User: The target, a YCII-related domain-containing protein from Aspergillaceae, ends in a phenylalanine. How does this 85-residue minibinder meet it?

Target: MAIGTAATHRFLAVIPDKIGVLGKRMEVRGEHKNGVKLLIESGVISLGGPTLVSHPLVGEEPQINGSVLLLNADTQEEILEIVRQDIYTTSGVWDLQNIRILPLGF

Starting binder: MITPEEAMEENAEELSKIKSVKILSKRKYNYGNYKGAMYVLKAYDKETGYEYEYQFFKDADDNLIILTFIIDEDGEHYLISFEER

A model of the two together, with the target as the first chain:
């Protein structure tokens, strides 16, 4: 199995949040960011961040509705395993039934 | 069919027409295992107060993908637009 810097493919994962979970998301955000940082350091994740409903209006708080990740792996199954282990999944934030995984050509 | 580099340059040209916007950088990320590349354009808009990052690349089916992020003061990326061609 090759993931991270030894991986042969790149993927974009877009993961919606479940409805009504923003409070839980913020509660566990620190733990999530620590996990993502380790995966960035190992080369498994190239970029991670929240997704927004729309561009914030002046003075408006961003309205987070999910996450986006750029990942390096050999297969889509490896991407699914990575996201299933994330605190956002185990704490009930991410709606993995509606995950979108797009293989990339670079 | 427009390439990721051509799409980045068109976006930069349009942004350069906006008085409040300053182009910060253009970068190419080339990975030796693939022939394709990701192109990254960064800009700042003093009217909105946000830094923007645009990423241009092809998916595995040769479709052009354009991601638009805003960057907060802590450097966190927030995806605001996902365009597929």
């Amino acid at each position: 199995m090759a993931i991270g810097t030894a991986a042969t493919h790149r993927f974009l994962a877009v993961i919606p949040d479940k409805i009504g979970v923003l409070g839980k998301r913020m509660e566990v955000r620190g733990e999530h960011k620590n996990g993502v940082k380790l995966l960035i350091e190992s080369g498994v994740i190239s970029l991670g961040g929240p997704t927004l409903v729309s561009h914030p209006l002046v003075g408006e708080e961003p309205q987070i509705n999910g996450s986006v990740l750029l990942l390096n792996a050999d297969t889509q199954e490896e991407i699914l395993e990575i996201v299933r282990q994330d605190i956002y999944t185990t704490s009930g934030v991410w709606d993995l039934q509606n995950i979108r995984i797009l293989p990339l050509g670079f | 069919m427009i390439t990721p580099e051509e799409a980045m340059e068109e976006n930069a040209e349009e942004l350069s027409k906006i008085k409040s916007v300053k182009i910060l950088s253009k970068r190419k990320y080339n990975y030796g295992n693939y022939k394709g590349a990701m192109y990254v354009l960064k800009a700042y808009d003093k009217e909105t107060g946000y830094e923007y990052e645009y990423q241009f690349f092809k998916d595995a089916d040769d479709n052009l993908i354009i991601l638009t992020f805003i960057i907060d003061e802590d450097g966190e990326h927030y995806l605001i637009s996902f365009e597929e061609r």

Reply: Binder Tyr31, Tyr34, Met38 and Phe57 surround that ring, Phe106. Nearby, binder strands cover a largely hydrophobic sheet and form backbone hydrogen bonds with the target. Every structure and outcome here comes from computational prediction, with no assay behind it.

User: The first trial changes the binder's Ala60 to Leu and Leu79 to Phe. What happens?

Reply: Predicted affinity decreases sharply, and no reliable pose emerges. The original residues make backbone hydrogen bonds, Ala60 with target Pro103 and Leu79 with target Pro50 and Leu52. Extra bulk may disrupt these close fits, though either replacement could be responsible.

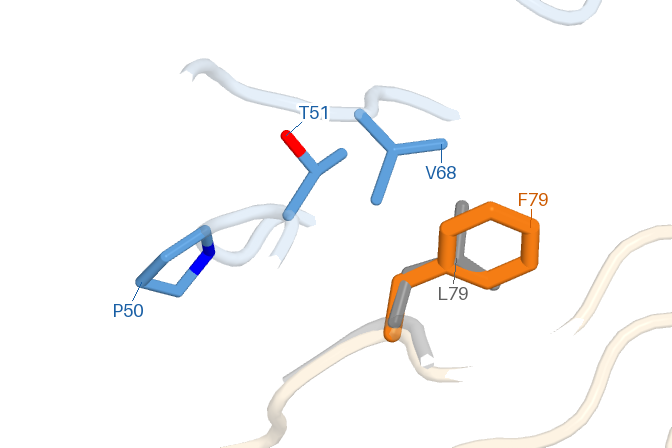
Leu79 to Phe, overlaid on the earlier pose near Pro50, Thr51 and Val68, with the old side chain gray, the new orange and the target blue. Only one of the repeated predictions is pictured each time, with dashes for its possible hydrogen bonds; only those that persist from model to model count as bonds in the text.

User: What about Lys58 to Phe with Leu67 to Val?

Reply: This is a far poorer predicted binder, with uncertain placement. In the running best, Lys58 pairs its backbone with target Gly105, and Leu67 rests against target Leu12. Valine may fall short, but its effect cannot be separated from phenylalanine's.

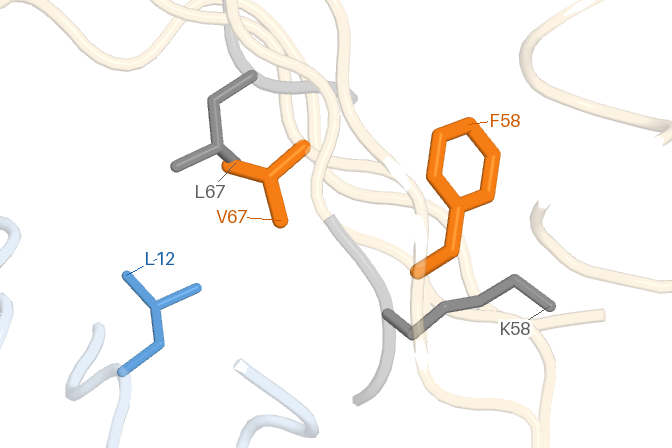
Lys58 to Phe and Leu67 to Val, with target Leu12.

User: And Glu76 to Gln?

Reply: Predicted affinity is essentially unchanged. The neutral amide keeps contact with target Pro50 but loses the salt bridges to helix residues Arg29 and Lys33, suggesting that they contribute little.

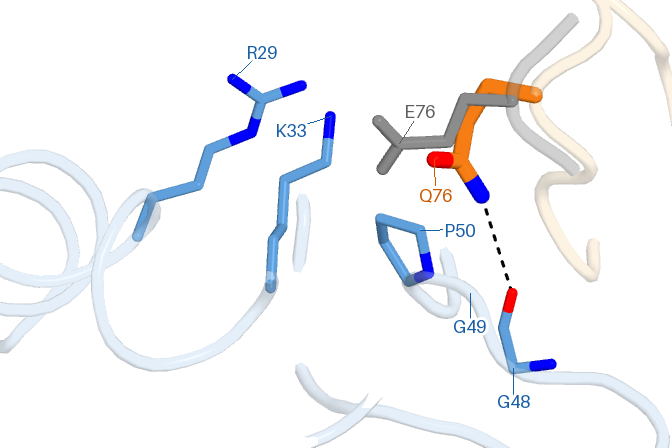
Glu76 to Gln, with target Arg29, Lys33 and Pro50.

User: How does Asn33 to Gln with His77 to Val fare?

Reply: It is a much poorer predicted binder and has no dependable pose. Binder Asn33, in a loop, makes no lasting contact, while His77 lies against target Leu47. That makes valine the likelier cause, without proving it.

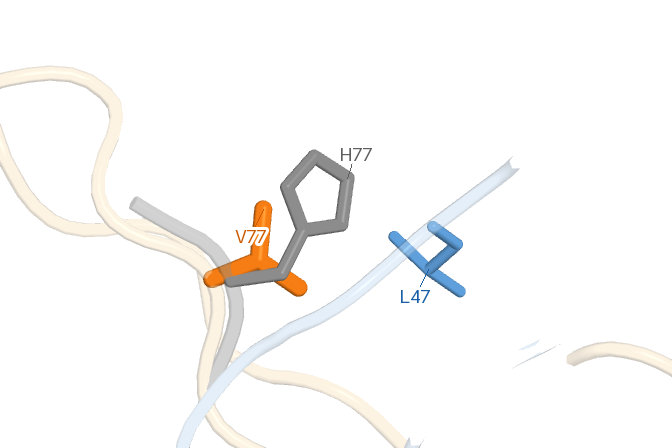
His77 to Val, with target Leu47.

User: What does His77 to Arg do?

Reply: Predicted affinity increases, making this the running best. Arginine leaves target Leu47 and only grazes Gly49 and Pro50. Meanwhile, binder Phe69 shifts from target Leu47 to Val68, and binder Tyr31 gains a backbone hydrogen bond to target Arg10. The benefit may come from this resettling.

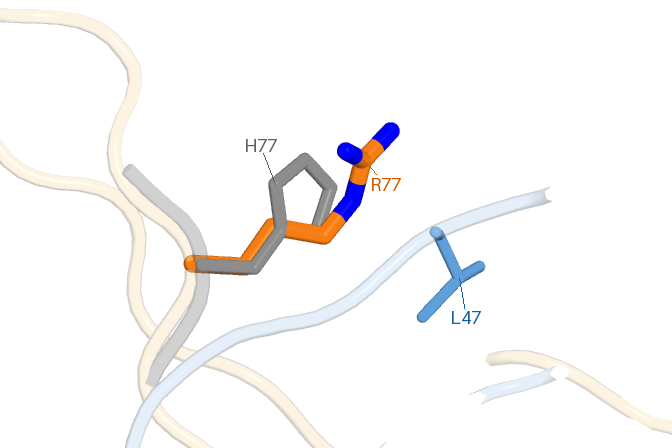
His77 to Arg, with target Leu47.

User: And Tyr52 to Ile with Arg77 to Lys?

Reply: Predicted affinity decreases steeply. Lysine skims the target much as arginine does, but isoleucine loses tyrosine's hydrogen bond and packing with target His55, and binder Tyr50 lets go of it too. Losing this aromatic cluster is a plausible, unisolated cause.

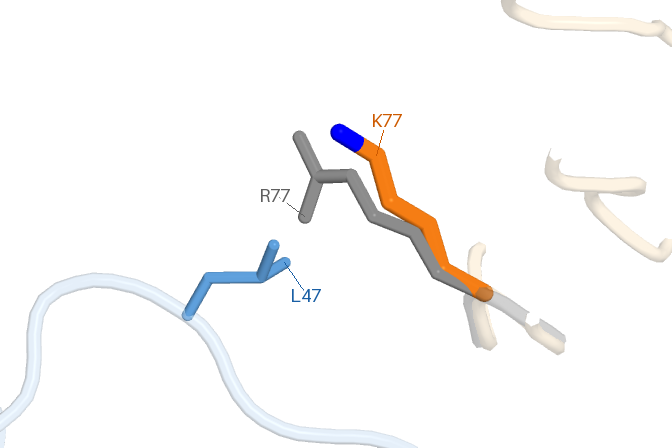
Arg77 to Lys, with target Leu47.

User: What follows from Ile70 to Val and Tyr78 to Gly?

Reply: A far poorer predicted binder. Valine keeps target Pro56 but loses Leu52, while glycine gives up the ring covering target Pro50, Leu52 and Ile64. Both remove hydrophobic surface, and glycine may also loosen the binder's strand.

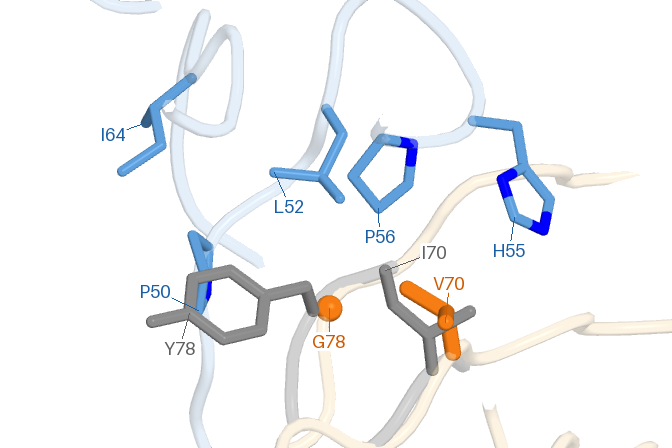
Ile70 to Val and Tyr78 to Gly, with target Pro50, Leu52, Pro56 and Ile64.

User: How about Lys58 to Thr with Phe82 to Leu?

Reply: The pair gives a better predicted binder and joins Arg77 in the running best. Threonine, which suits strands, preserves the backbone bond to target Gly105. Leucine touches target Leu12 and Val14 more lightly than phenylalanine and brushes Arg100. These contacts do not explain the gain or identify its source.

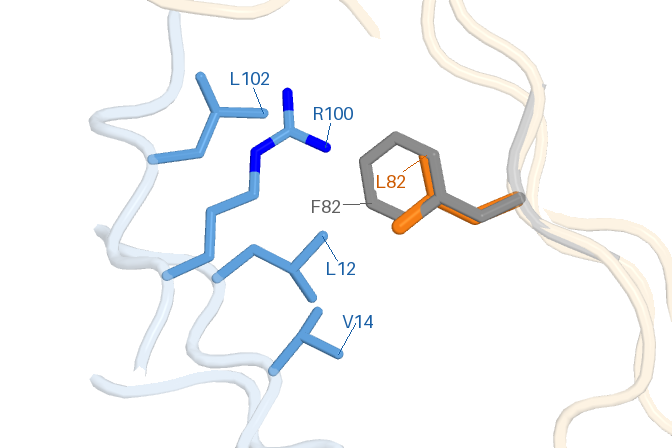
Phe82 to Leu, with target Leu12, Val14 and Arg100.

User: What about Tyr34 to Val and Glu76 to Asp?

Reply: Predicted affinity holds about level. Valine abandons tyrosine's contacts with target Thr8 and Phe106, while the shorter aspartate keeps both salt bridges but leaves target Pro50. The lost contacts appear dispensable.

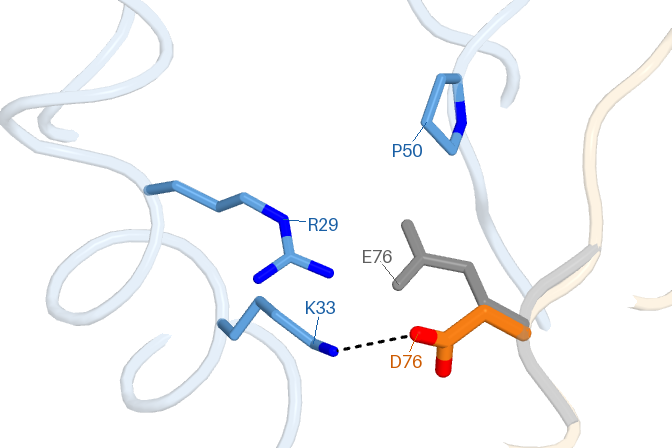
Glu76 to Asp, with target Arg29, Lys33 and Pro50.

User: And Gly36 to Gln with Met38 to Asp?

Reply: The result is a comparable predicted binder. Glutamine adds packing and a backbone bond with target Phe106, and aspartate trades that ring for a salt bridge to target Arg10. Binder Tyr31 and Phe57 also leave Phe106, so gains and losses may cancel.

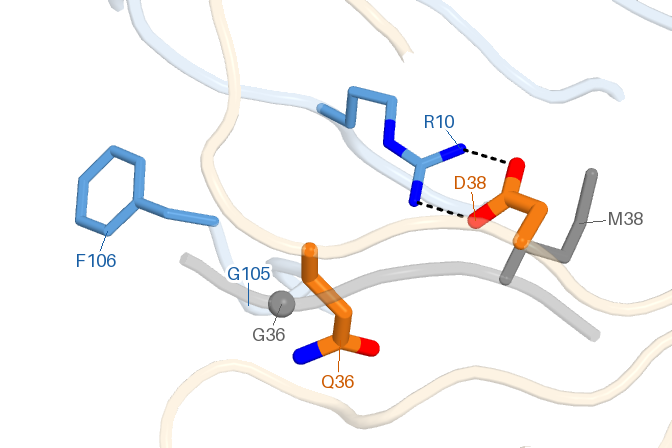
Gly36 to Gln and Met38 to Asp, with target Arg10 and Phe106.

User: What does Phe69 to Trp change?

Reply: Predicted affinity hardly moves. The larger ring retains target Val68 and reaches Leu47, Gly48 and Gly49, while binder Glu76 slips off target Pro50. There is room here, but filling it brings no evident reward.

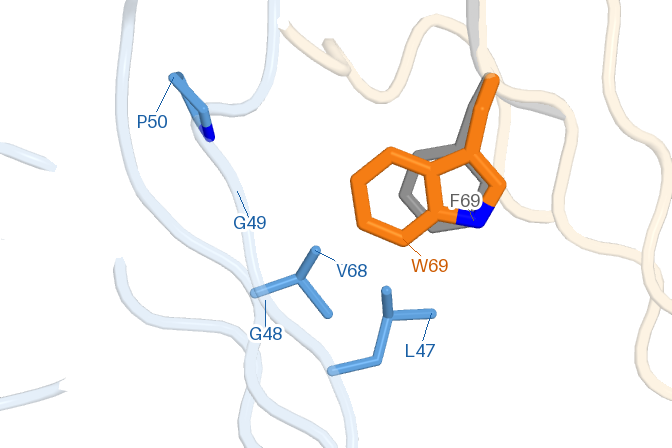
Phe69 to Trp, with target Leu47, Gly48, Gly49 and Val68.

User: And Tyr34 to Arg with Ala37 to Glu?

Reply: Predicted affinity stays about the same. Arginine hydrogen-bonds to the backbone of target Ala7 instead of Thr8 and lies against target Arg10, where like charges may offset the packing. Glutamate, like alanine, only grazes target Phe106.

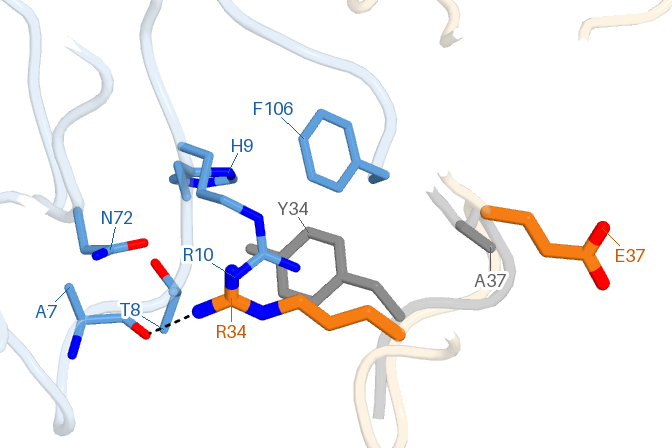
Tyr34 to Arg and Ala37 to Glu, with target Ala7, Thr8, Arg10 and Phe106.

User: How do Thr48 to Ile and Asp59 to Tyr fare?

Reply: They make a much poorer predicted binder, without a trustworthy pose. Binder Thr48 has no stable target contact, whereas Asp59 sits against target Leu102 and pairs with the backbone of Gly105. A bulky ring may not fit there, though Ile48 could also matter.

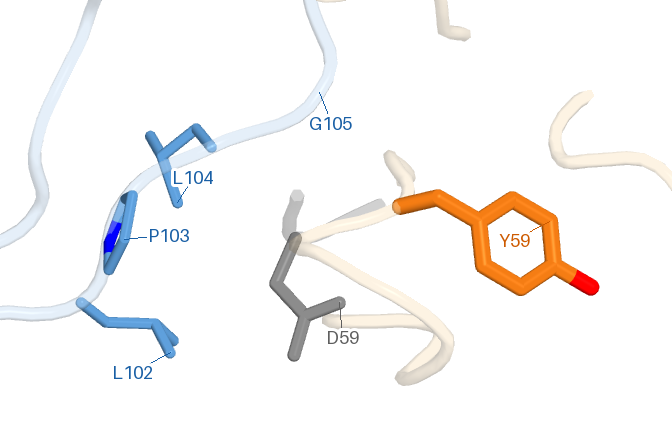
Asp59 to Tyr, overlaid on the earlier pose near target Leu102 and Gly105.

User: What about Phe57 to Leu with Asp59 to Arg?

Reply: Predicted affinity decreases greatly, and placement is again uncertain. The ring lying on target Leu104 and Phe106 is removed, while position 59 grows and reverses charge. Both trials enlarging Asp59 fare badly, suggesting limited space, but neither isolates it.

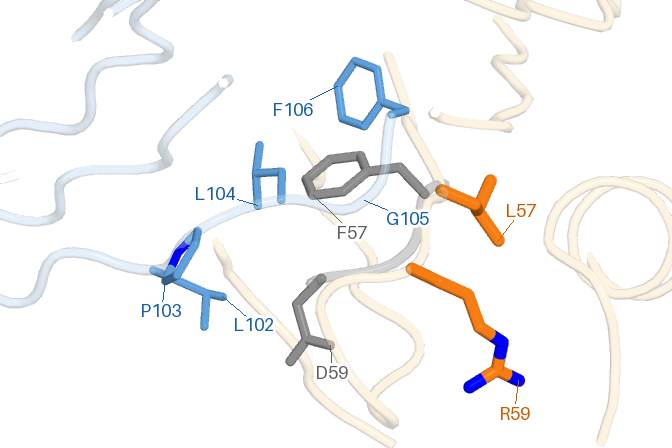
Phe57 to Leu and Asp59 to Arg, overlaid on the earlier pose near target Leu102, Leu104 and Phe106.

User: And Leu82 to Met?

Reply: It is a similar predicted binder. Methionine settles against target Leu12, replacing leucine's light contacts with Leu12, Val14 and Arg100. Either hydrophobic side chain seems adequate.

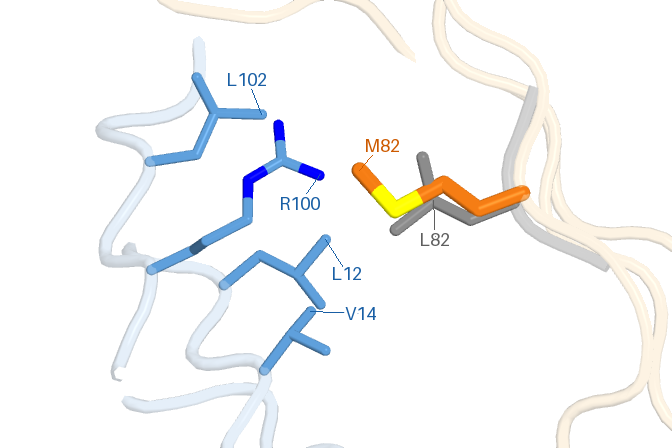
Leu82 to Met, with target Leu12, Val14 and Arg100.

User: What happens with Glu76 to Phe and Tyr78 to Met?

Reply: Predicted affinity shows little change, although the salt bridges disappear again. Methionine still covers target Pro50 and Leu52, exchanging Ile64 for Pro62. Given the glycine variant, position 78 seems to need hydrophobic bulk more than a ring.

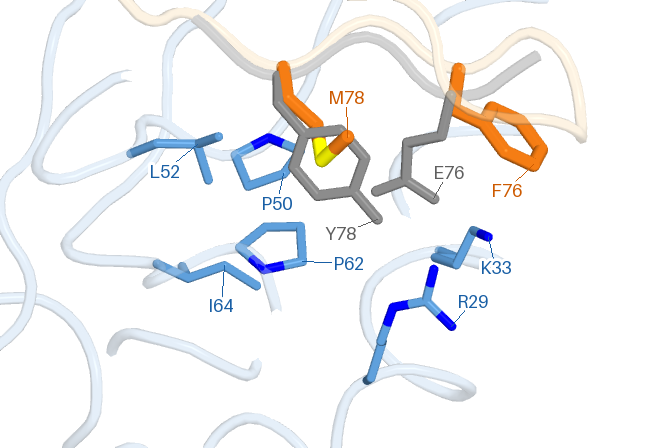
Glu76 to Phe and Tyr78 to Met, with target Lys33, Pro50, Leu52 and Pro62.

User: And Asn30 to Lys with Tyr34 to Lys?

Reply: Predicted affinity increases, and both enter the running best. Lys34 keeps the hydrogen bond to target Thr8's backbone and contact with Phe106, and adds a hydrogen bond to His9. That bond may help, but Lys30 could contribute despite making no persistent contact.

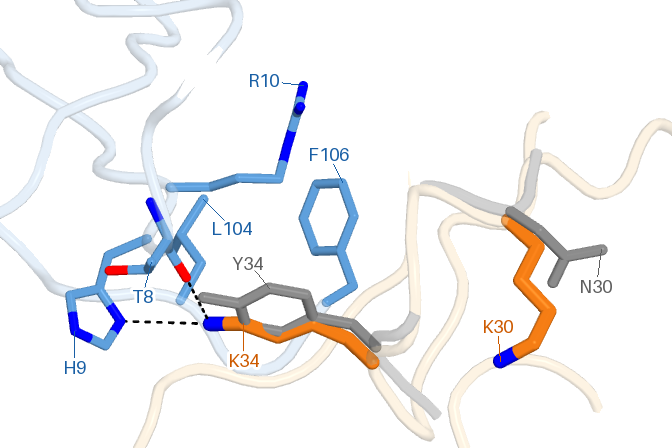
Asn30 to Lys and Tyr34 to Lys, with target Thr8, His9 and Phe106.

User: What does Leu79 to Ile do?

Reply: This isomer is a far poorer predicted binder. The backbone bonds to target Pro50 and Leu52 survive, and local packing even broadens. However, binder Asp59 and Ile65 lose target Leu102, and binder Leu67 loses target Leu12. Branching nearer the backbone may shift the whole sheet.

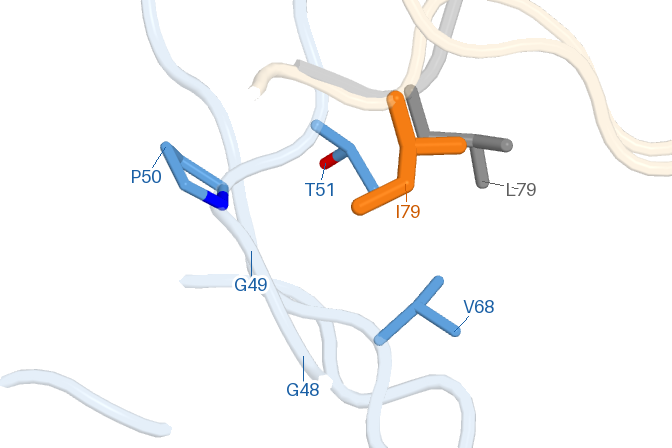
Leu79 to Ile, with target Gly49, Pro50, Thr51 and Val68.

User: And Met38 to Trp with Arg77 to Leu?

Reply: Predicted affinity decreases, so the running best stands. Tryptophan keeps target Phe106 and adds Leu70, and leucine meets target Leu47. Despite this added packing, binder Lys34 ends up near target Arg10, a possible repulsion. Neither replacement can be singled out.

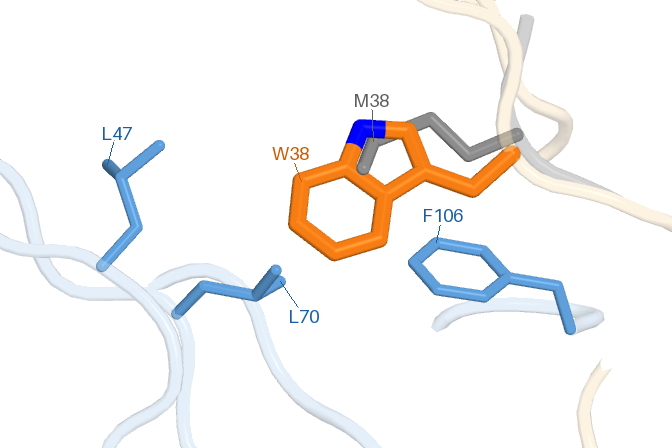
Met38 to Trp, with target Leu47, Leu70 and Phe106.

User: Which design is best overall, and what does this target want?

Reply: The best carries Asn30 to Lys, Tyr34 to Lys, Lys58 to Thr, His77 to Arg and Phe82 to Leu. It is a far better predicted binder than the start, with a confidently modelled interface.

Final binder: MITPEEAMEENAEELSKIKSVKILSKRKYKYGNKKGAMYVLKAYDKETGYEYEYQFFTDADDNLIILTFIIDEDGERYLISLEER

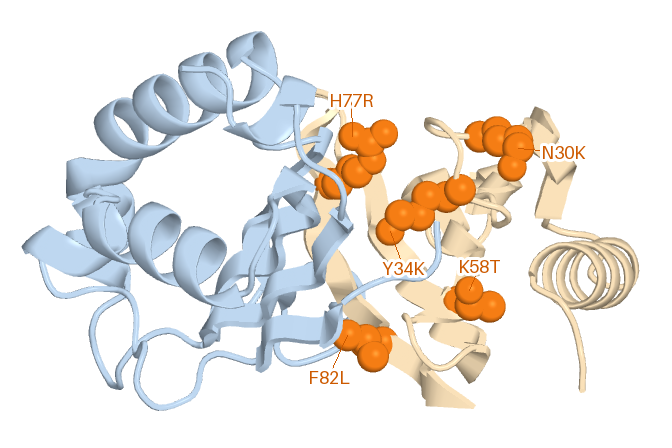
The final complex, with the target pale blue, the binder pale orange and side chains differing from the start as orange spheres.

User: What should guide another design?

Reply: The predictions favor keeping the backbone pairing of binder positions 58 and 60 with target Gly105 and Pro103, and of 79 with target Pro50 and Leu52. Leucine at 79 and arginine at 77 have direct support from single replacements.

Paired replacements suggest keeping Tyr52 against target His55, Phe57 against target Leu104 and Phe106, Leu67 against target Leu12, and hydrophobic bulk at 70 and 78. They also favor small residues at 59 and 60, Thr58 with leucine or methionine at 82, and lysines at 30 and 34.

The binder's salt bridges at 76 appear optional, and extra packing alone does not ensure higher predicted affinity. The predictions argue against reshaping Leu79, crowding the backbone pairings, or stripping the cover from target Leu52 and His55.